# Mutating a minibinder against a DUF4348 protein

The starting design is an 87-residue minibinder that lays two helices across strands and neighbouring loops of its target, a DUF4348 domain-containing protein from Larkinella.

Target sequence, possibly a single domain of the protein: MFSLLRNILLICSAFSWRSCQEKARTEKMILSQKDTIAIIETALADHELNSILYGSFPGKNMKIVSNEFVKPGYKITFNGKHVPIVNYDSTLHNPTFYPIPARFFGEVFYFKTQSDQQINIYLLYRGTGLTTDFSIKKINNKWQVTKRIFGKI

Starting binder sequence: DDDDDDLDDRRRFFIRRMLDIFRDSDDEEYMYRQLSRIGEERSGGGDPEATSKFAEEVFRYLKEYRNGDISEEEVERKIADALRRLR

A model of the two together, with the target as the first chain:
Amino acid sequence: MFSLLRNILLICSAFSWRSCQEKARTEKMILSQKDTIAIIETALADHELNSILYGSFPGKNMKIVSNEFVKPGYKITFNGKHVPIVNYDSTLHNPTFYPIPARFFGEVFYFKTQSDQQINIYLLYRGTGLTTDFSIKKINNKWQVTKRIFGKI
Amino acid sequence: DDDDDDLDDRRRFFIRRMLDIFRDSDDEEYMYRQLSRIGEERSGGGDPEATSKFAEEVFRYLKEYRNGDISEEEVERKIADALRRLR
């Protein structure tokens, strides 16, 4: 979707560009907020991911940074608990002021709708260097991880 | 030092995904900010000057790649080298 900017340039002027783009994208490749949240929750709940994170961060609560893909009003659940949505804070990214390592939180780095039944989601888990590149498909009305690639910064 | 084949593969996957994201995005300020955040993660946040230099350097490589000045293999190598320098 984001790679097809050619249509945006043809449609938009500077004063209405973002509104026009958002409306067209929503109508063509609709994912509801409910589906978007479910996909994020599916990624966070993945058993392979949690095996890795549980060993590294026992007792730590998941937080997610707000960005283009995760809005402050989203209600995201992980392990039966609400996941706080936080802003980036540059002091949290500079551990020279704090001898303790940077705080653990997740970031949705990329969220691409391939179809209304298939999404690619890319997450970074700050403090660990772990990344997850998941393909998530809707199978029998349930979102499921069908492909897992683990990376490292 | 690239002796760990599994780590090399995971880092290669990360770099390739970053290339895909940058190629598909026209928001250069967002991309620069994301490179700075990657540099902070890699360095542990202890060297803001090195983080800034990393972001500027990799952003330049990504633009050269987008312009066709360097190949995908070359930009992957350059980004991997930049990550290694951040320790």

On binder helix 1, Arg10, Phe13 and Phe14 lie along the end of the target chain, from Ile149 to Ile153. Further along, binder Arg17 pairs with target Asp133, and binder Ile21 rests on an aromatic patch formed by target Phe109, Tyr110 and Tyr122. From binder helix 2, Arg37 and Glu41 make salt bridges to target Glu107 and Arg126, respectively.

All structures and binding effects here are computed rather than measured, so they may be mistaken.

## Arg37Glu

What happens when Arg37Glu reverses a charge on binder helix 2? Predicted binding is far weaker. The arginine leans on target Tyr88, pairs with Glu107 and has a backbone hydrogen bond to target Arg126. With glutamate, the binder cannot be placed reliably, perhaps because two acids would now face each other.

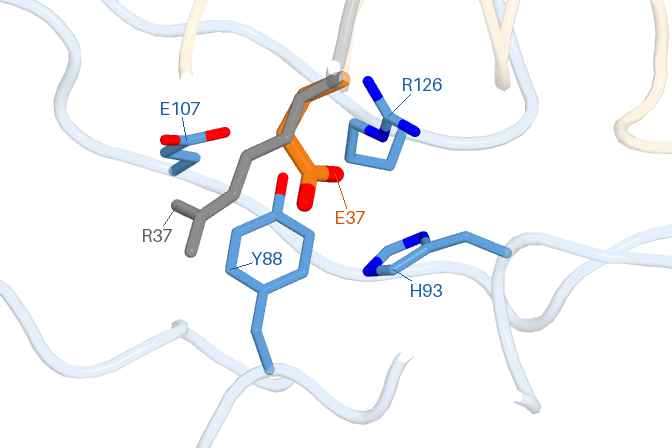
Arg37Glu laid onto the earlier pose, with the old side chain gray, the new one orange, and target Tyr88, His93, Glu107 and Arg126 blue. Each close-up shows one of several predicted models, with close polar atoms joined by dashes; some don't hold up in repeat predictions, and the text doesn't count them.

## Phe13Asn

How does helix 1 fare when Phe13Asn trades a ring for a small amide? Predicted affinity increases, making this the best design so far. Asparagine keeps the contact with target Ile149 and adds a hydrogen bond to the backbone of target Phe150, which a phenylalanine side chain cannot make. Binder Arg42 also gains one to the backbone of target Ile153. Exposed strand backbone probably suits a polar partner.

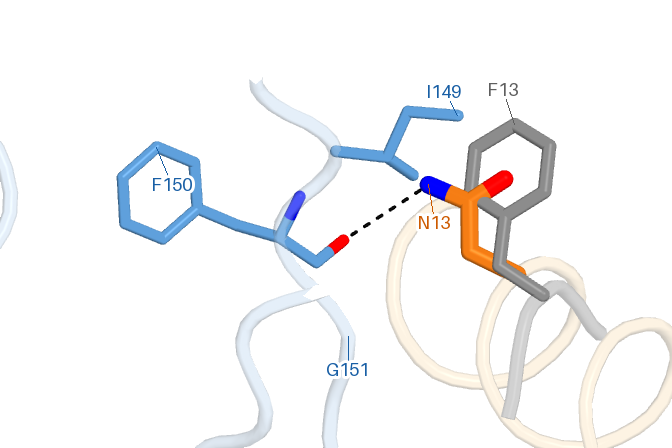
Phe13Asn beside target Ile149, Phe150 and Gly151.

## Glu41Asp

Does shortening an acid on helix 2 with Glu41Asp matter? The mutation is predicted to be tolerated, but brings no gain and is not kept. Aspartate retains the salt bridge to target Arg126 while losing the packing against it and the hydrogen bonds to the target backbone at Gly127 and Gly129. The binder shifts, which may compensate.

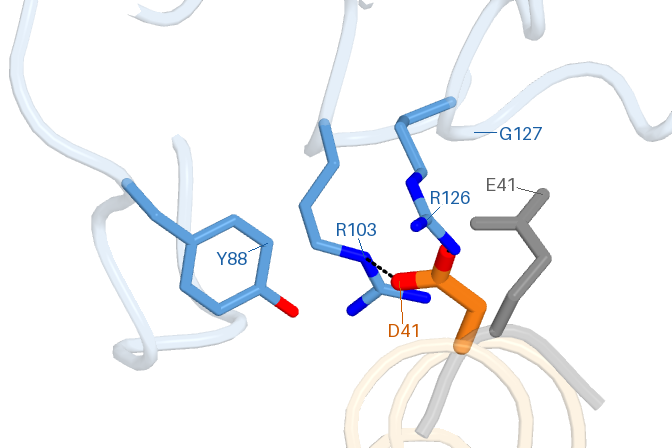
Glu41Asp near target Tyr88, Arg103, Arg126 and Gly127, with the old binder laid onto the new pose.

## Arg37Gln

What if Arg37Gln makes binder position 37 neutral? The result is a large predicted loss. Glutamine still touches target Tyr88 but forms no salt bridge with Glu107. Binder Arg10 and Asn13 also lose their hydrogen bonds to the target backbone, despite new helix 1 contacts elsewhere. Since both neutral and acidic replacements fare badly, the positive charge seems important.

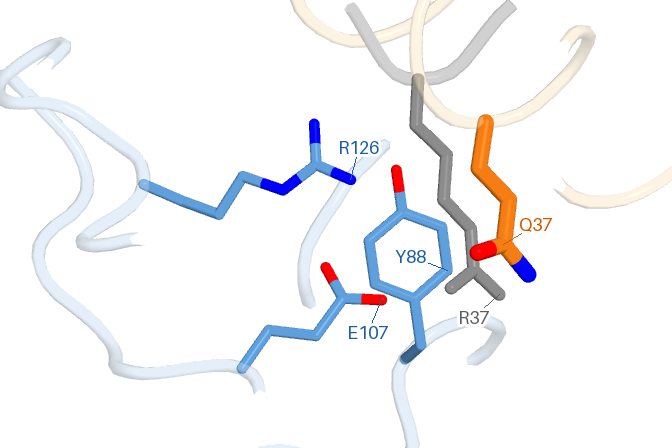
Arg37Gln among target Tyr88, Glu107 and Arg126.

## Arg10Met

And if Arg10Met removes a charge from helix 1? Predicted binding is about the same. Like arginine, methionine lies against target Phe150, Gly151 and Lys152. The hydrogen bond to target Lys152 survives too, as it joins the two backbones and requires no particular side chain.

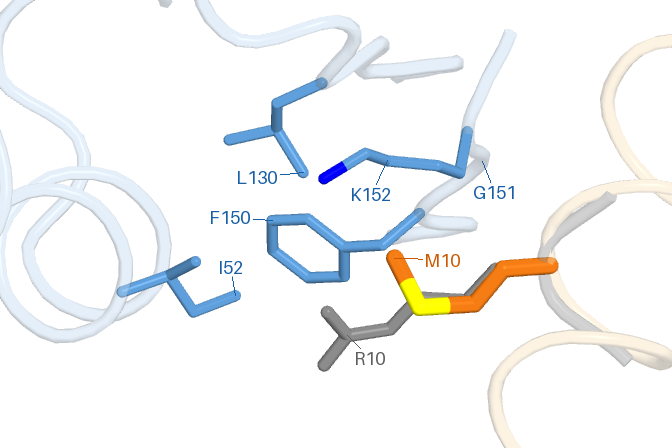
Arg10Met with target Ile52, Leu130, Phe150, Gly151 and Lys152.

## Arg10Lys

How does Arg10Lys, which keeps that charge, compare with the best design so far? The calculation has no real preference, so arginine stays. Lysine reproduces the local contacts, although binder Arg42 loses its hydrogen bond to target Ile153. A long, flexible side chain appears sufficient at position 10, charged or not.

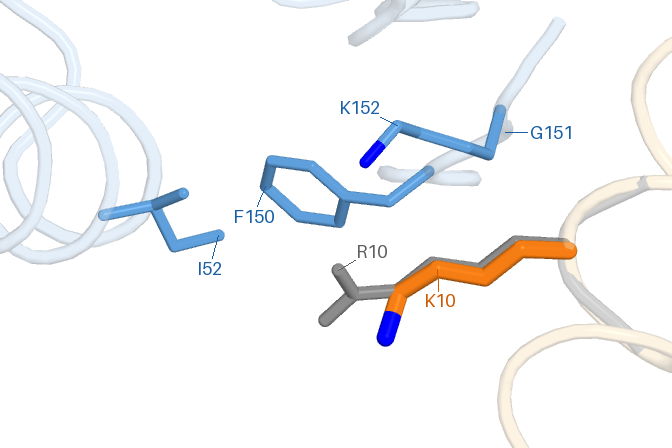
Arg10Lys with target Ile52, Phe150, Gly151 and Lys152.

## Ile21Phe

What does Ile21Phe do by placing a larger hydrophobic group on helix 1? Predicted affinity decreases. Isoleucine sits against target Tyr110 and Tyr122, whereas phenylalanine meets target Phe69 and Tyr110 in a shifted pose. Binder Arg10 and Asn13 lose their hydrogen bonds to the target backbone, and binder Asp27 approaches the similarly charged target Glu68. The ring may be too bulky to leave the helix seated as before.

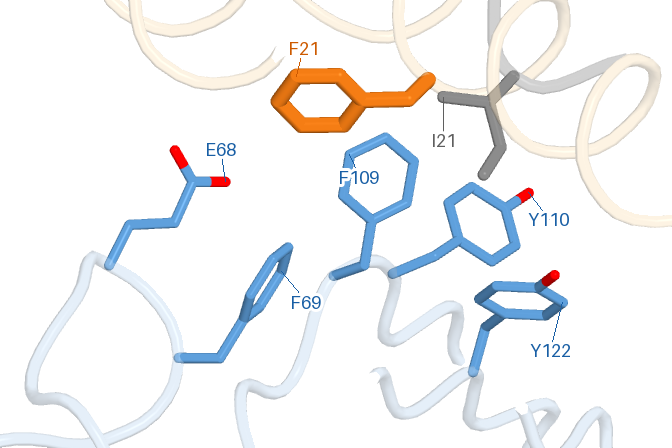
Ile21Phe among target Glu68, Phe69, Phe109, Tyr110 and Tyr122.

## Glu41Ala

What follows when Glu41Ala cuts a helix 2 acid down to a methyl group? Predicted affinity holds roughly level, and glutamate is retained. Alanine touches target Arg126 without the salt bridge or the bonds to the target's loop backbone. As the binder moves, its Gln34 bonds to the backbone of target Phe109, and its Arg37 leaves target Tyr88 and gains a salt bridge to target Glu68. These new contacts may offset the losses.

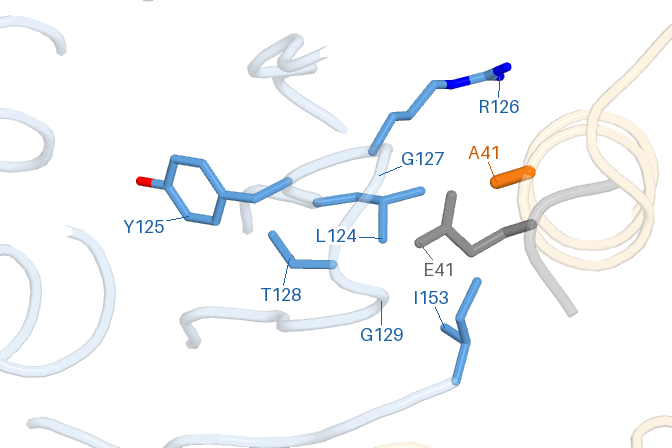
Glu41Ala beside target Leu124 through Gly129 and Ile153.

## Phe14Met

Does exchanging a helix 1 ring for a flexible chain with Phe14Met make a difference? Predicted binding hardly changes, and the mutation is not adopted. Both side chains contact target Lys152 and Ile153, suggesting that hydrophobic bulk is enough here without aromatic character.

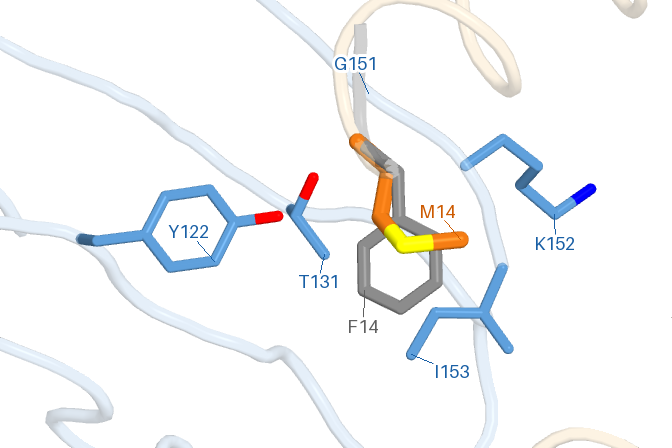
Phe14Met near target Tyr122, Thr131, Gly151, Lys152 and Ile153.

## Gln34Asn

How does Gln34Asn, which shortens a helix 2 amide by one carbon, turn out? It is disfavored by the calculation. Either residue touches target Phe109, so the local contacts offer little explanation. Further away, binder Asn13 loses its bond to target Phe150, and binder Arg10 and Arg17 pack less against the target. Glutamine's reach may help position the whole binder.

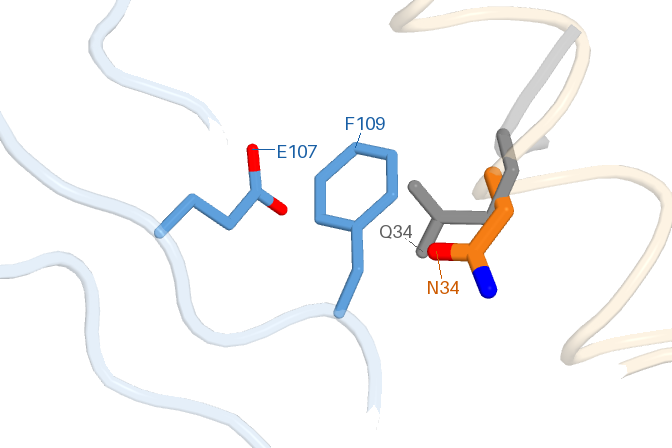
Gln34Asn beside target Glu107 and Phe109.

## Arg11Ile

What comes of putting a branched hydrophobic residue into helix 1 with Arg11Ile? It is predicted to be severely damaging. Arginine only grazes target Lys152 and Ile153, and isoleucine only grazes the former, which hardly explains so large an effect. However, binder Arg10 and Phe14 stop packing against target Lys152, and binder Asn13 loses its bond to target Phe150. The effect may be indirect, through the seating of the helix.

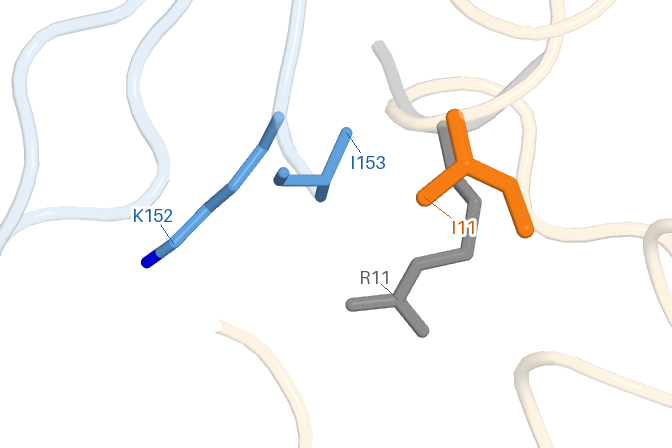
Arg11Ile near target Lys152 and Ile153.

## Met18Tyr

What about adding an aromatic side chain to helix 1 with Met18Tyr? Predicted binding is stronger, and the mutation joins Phe13Asn in the best design so far. Methionine has no consistent contact with the target, while tyrosine reaches target Phe109. This pairing of rings plausibly outweighs the lost contact between binder Arg17 and target Tyr110.

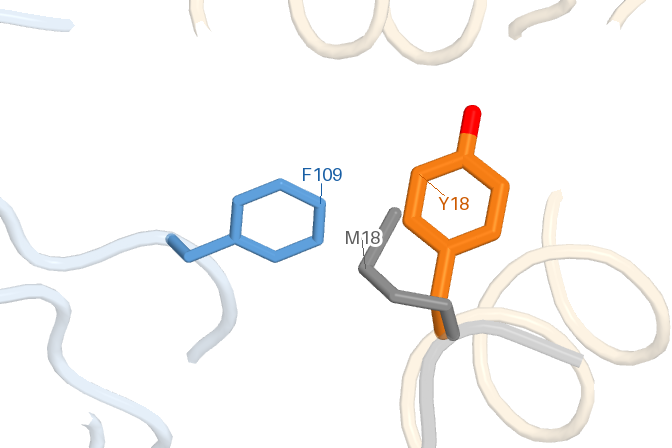
Met18Tyr beside target Phe109.

## Leu7Phe

How does a ring fare near the start of helix 1, with Leu7Phe? There is no clear predicted gain or loss, so leucine remains. Leucine touches target Lys152, whereas phenylalanine finds no lasting partner, and binder Glu41 loses contact with target Ile153. Neither lost contact seems to contribute much.

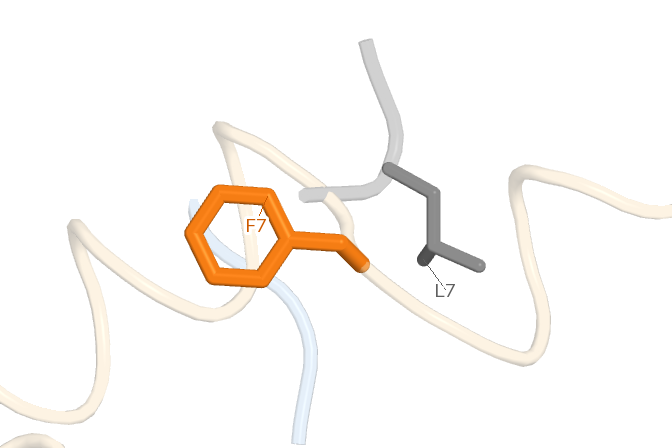
Leu7Phe, with the old binder laid onto the new pose and no target residue close enough to draw.

## Arg17Ser

What happens when Arg17Ser replaces a long, charged side chain on helix 1 with a small polar one? It brings a predicted gain and is carried into the best design so far. Serine still contacts target Tyr122 and Asp133, with a hydrogen bond to the latter replacing the salt bridge. Binder Phe14 moves from target Tyr122 and Lys152 to target Thr131 and Gly151. The smaller residue may let the helix settle better, even though binder Asp20 now lies near the negative charge of target Asp133.

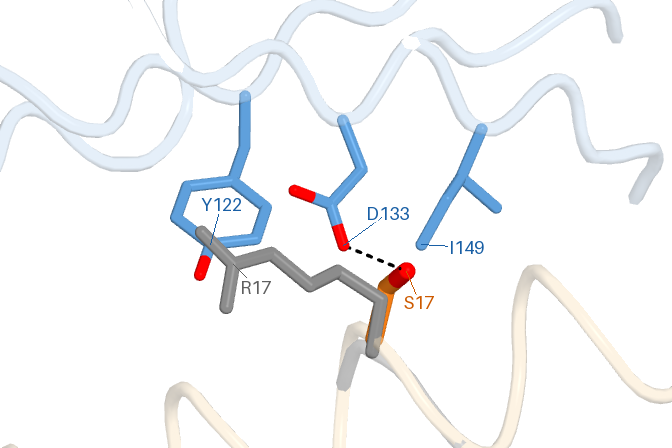
Arg17Ser near target Tyr122, Asp133 and Ile149, with the old binder laid onto the new pose.

## Phe14Lys

How does the binder respond to a positive charge from Phe14Lys? Predicted affinity decreases sharply. Phenylalanine nestles against target Thr131, Gly151 and Ile153, but the lysine design yields no dependable binding arrangement. Given that methionine is tolerated in an earlier design, the likely cost is burying a charge more than losing the ring.

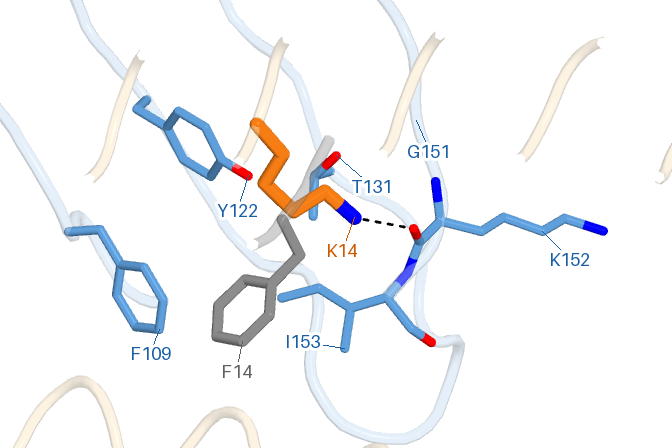
Phe14Lys among target Phe109, Tyr122, Thr131, Gly151, Lys152 and Ile153.

## Glu28Val

Does Glu28Val, swapping an acid for a hydrophobic residue early in helix 2, change anything? It is predicted to be roughly neutral and is left out. Glutamate has no regular partner, while valine touches target Cys12, away from the main site. An extra contact need not improve a design.

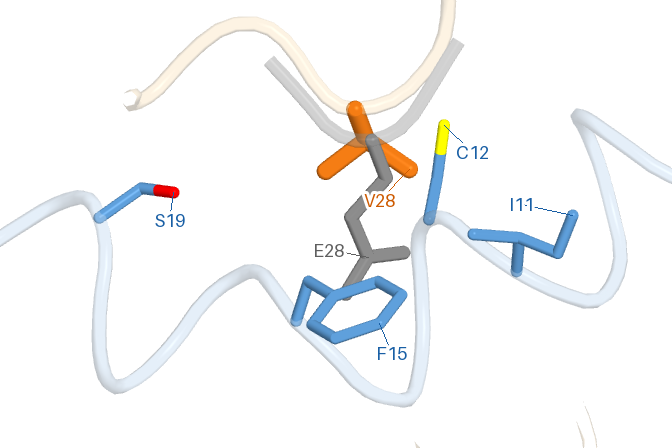
Glu28Val near target Ile11, Cys12, Phe15 and Ser19, with the old binder laid onto the new pose.

## Ile38Val

What does trimming a carbon from helix 2 with Ile38Val do? Predicted binding stays about level, and isoleucine is kept. Valine preserves the contact with target Ile153 and also meets target Phe109, so either branched side chain appears to fit.

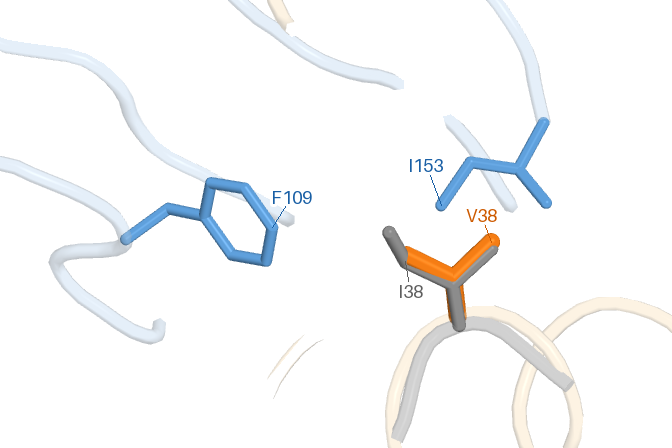
Ile38Val beside target Phe109 and Ile153.

## What this target wants from a binder

The best design overall is Phe13Asn/Arg17Ser/Met18Tyr, with a confidently modelled interface and much stronger predicted binding than the start.

Final binder sequence: DDDDDDLDDRRRNFIRSYLDIFRDSDDEEYMYRQLSRIGEERSGGGDPEATSKFAEEVFRYLKEYRNGDISEEEVERKIADALRRLR

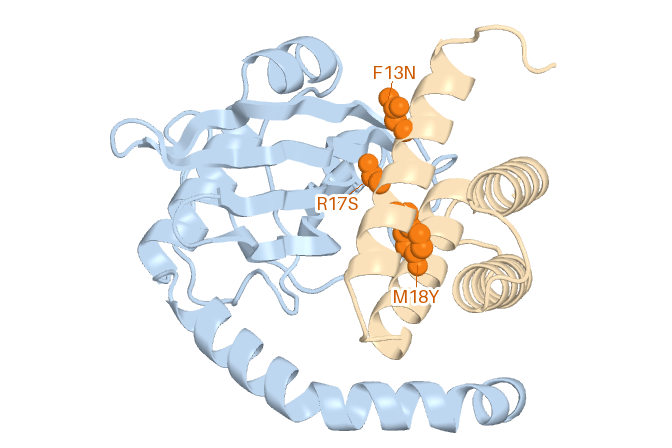
The final complex, with the target pale blue, the binder pale orange and the Phe13Asn/Arg17Ser/Met18Tyr side chains as orange spheres.

On binder helix 1, the predictions favor hydrogen bonds to the backbone of the target's last strand, from the main chain at position 10 and from asparagine at 13. Several disfavored designs lose one or both. They also favor a hydrophobic residue at 14, a small polar serine at 17 and isoleucine over a larger ring at 21. Tyrosine is preferred at 18, although its contact with target Phe109 is not a steady feature of the final model.

On binder helix 2, the calculations call for arginine at 37, facing target Glu107, and the longer amide, glutamine, at 34. Binder positions 7, 10, 28, 38 and 41 accept the replacements tried, even where a salt bridge is lost.

The predictions argue against removing or reversing the charge of binder Arg37, putting lysine at 14, enlarging 21 to phenylalanine or shortening 34. They also argue strongly against replacing binder Arg11 with isoleucine, however little that arginine touches the target.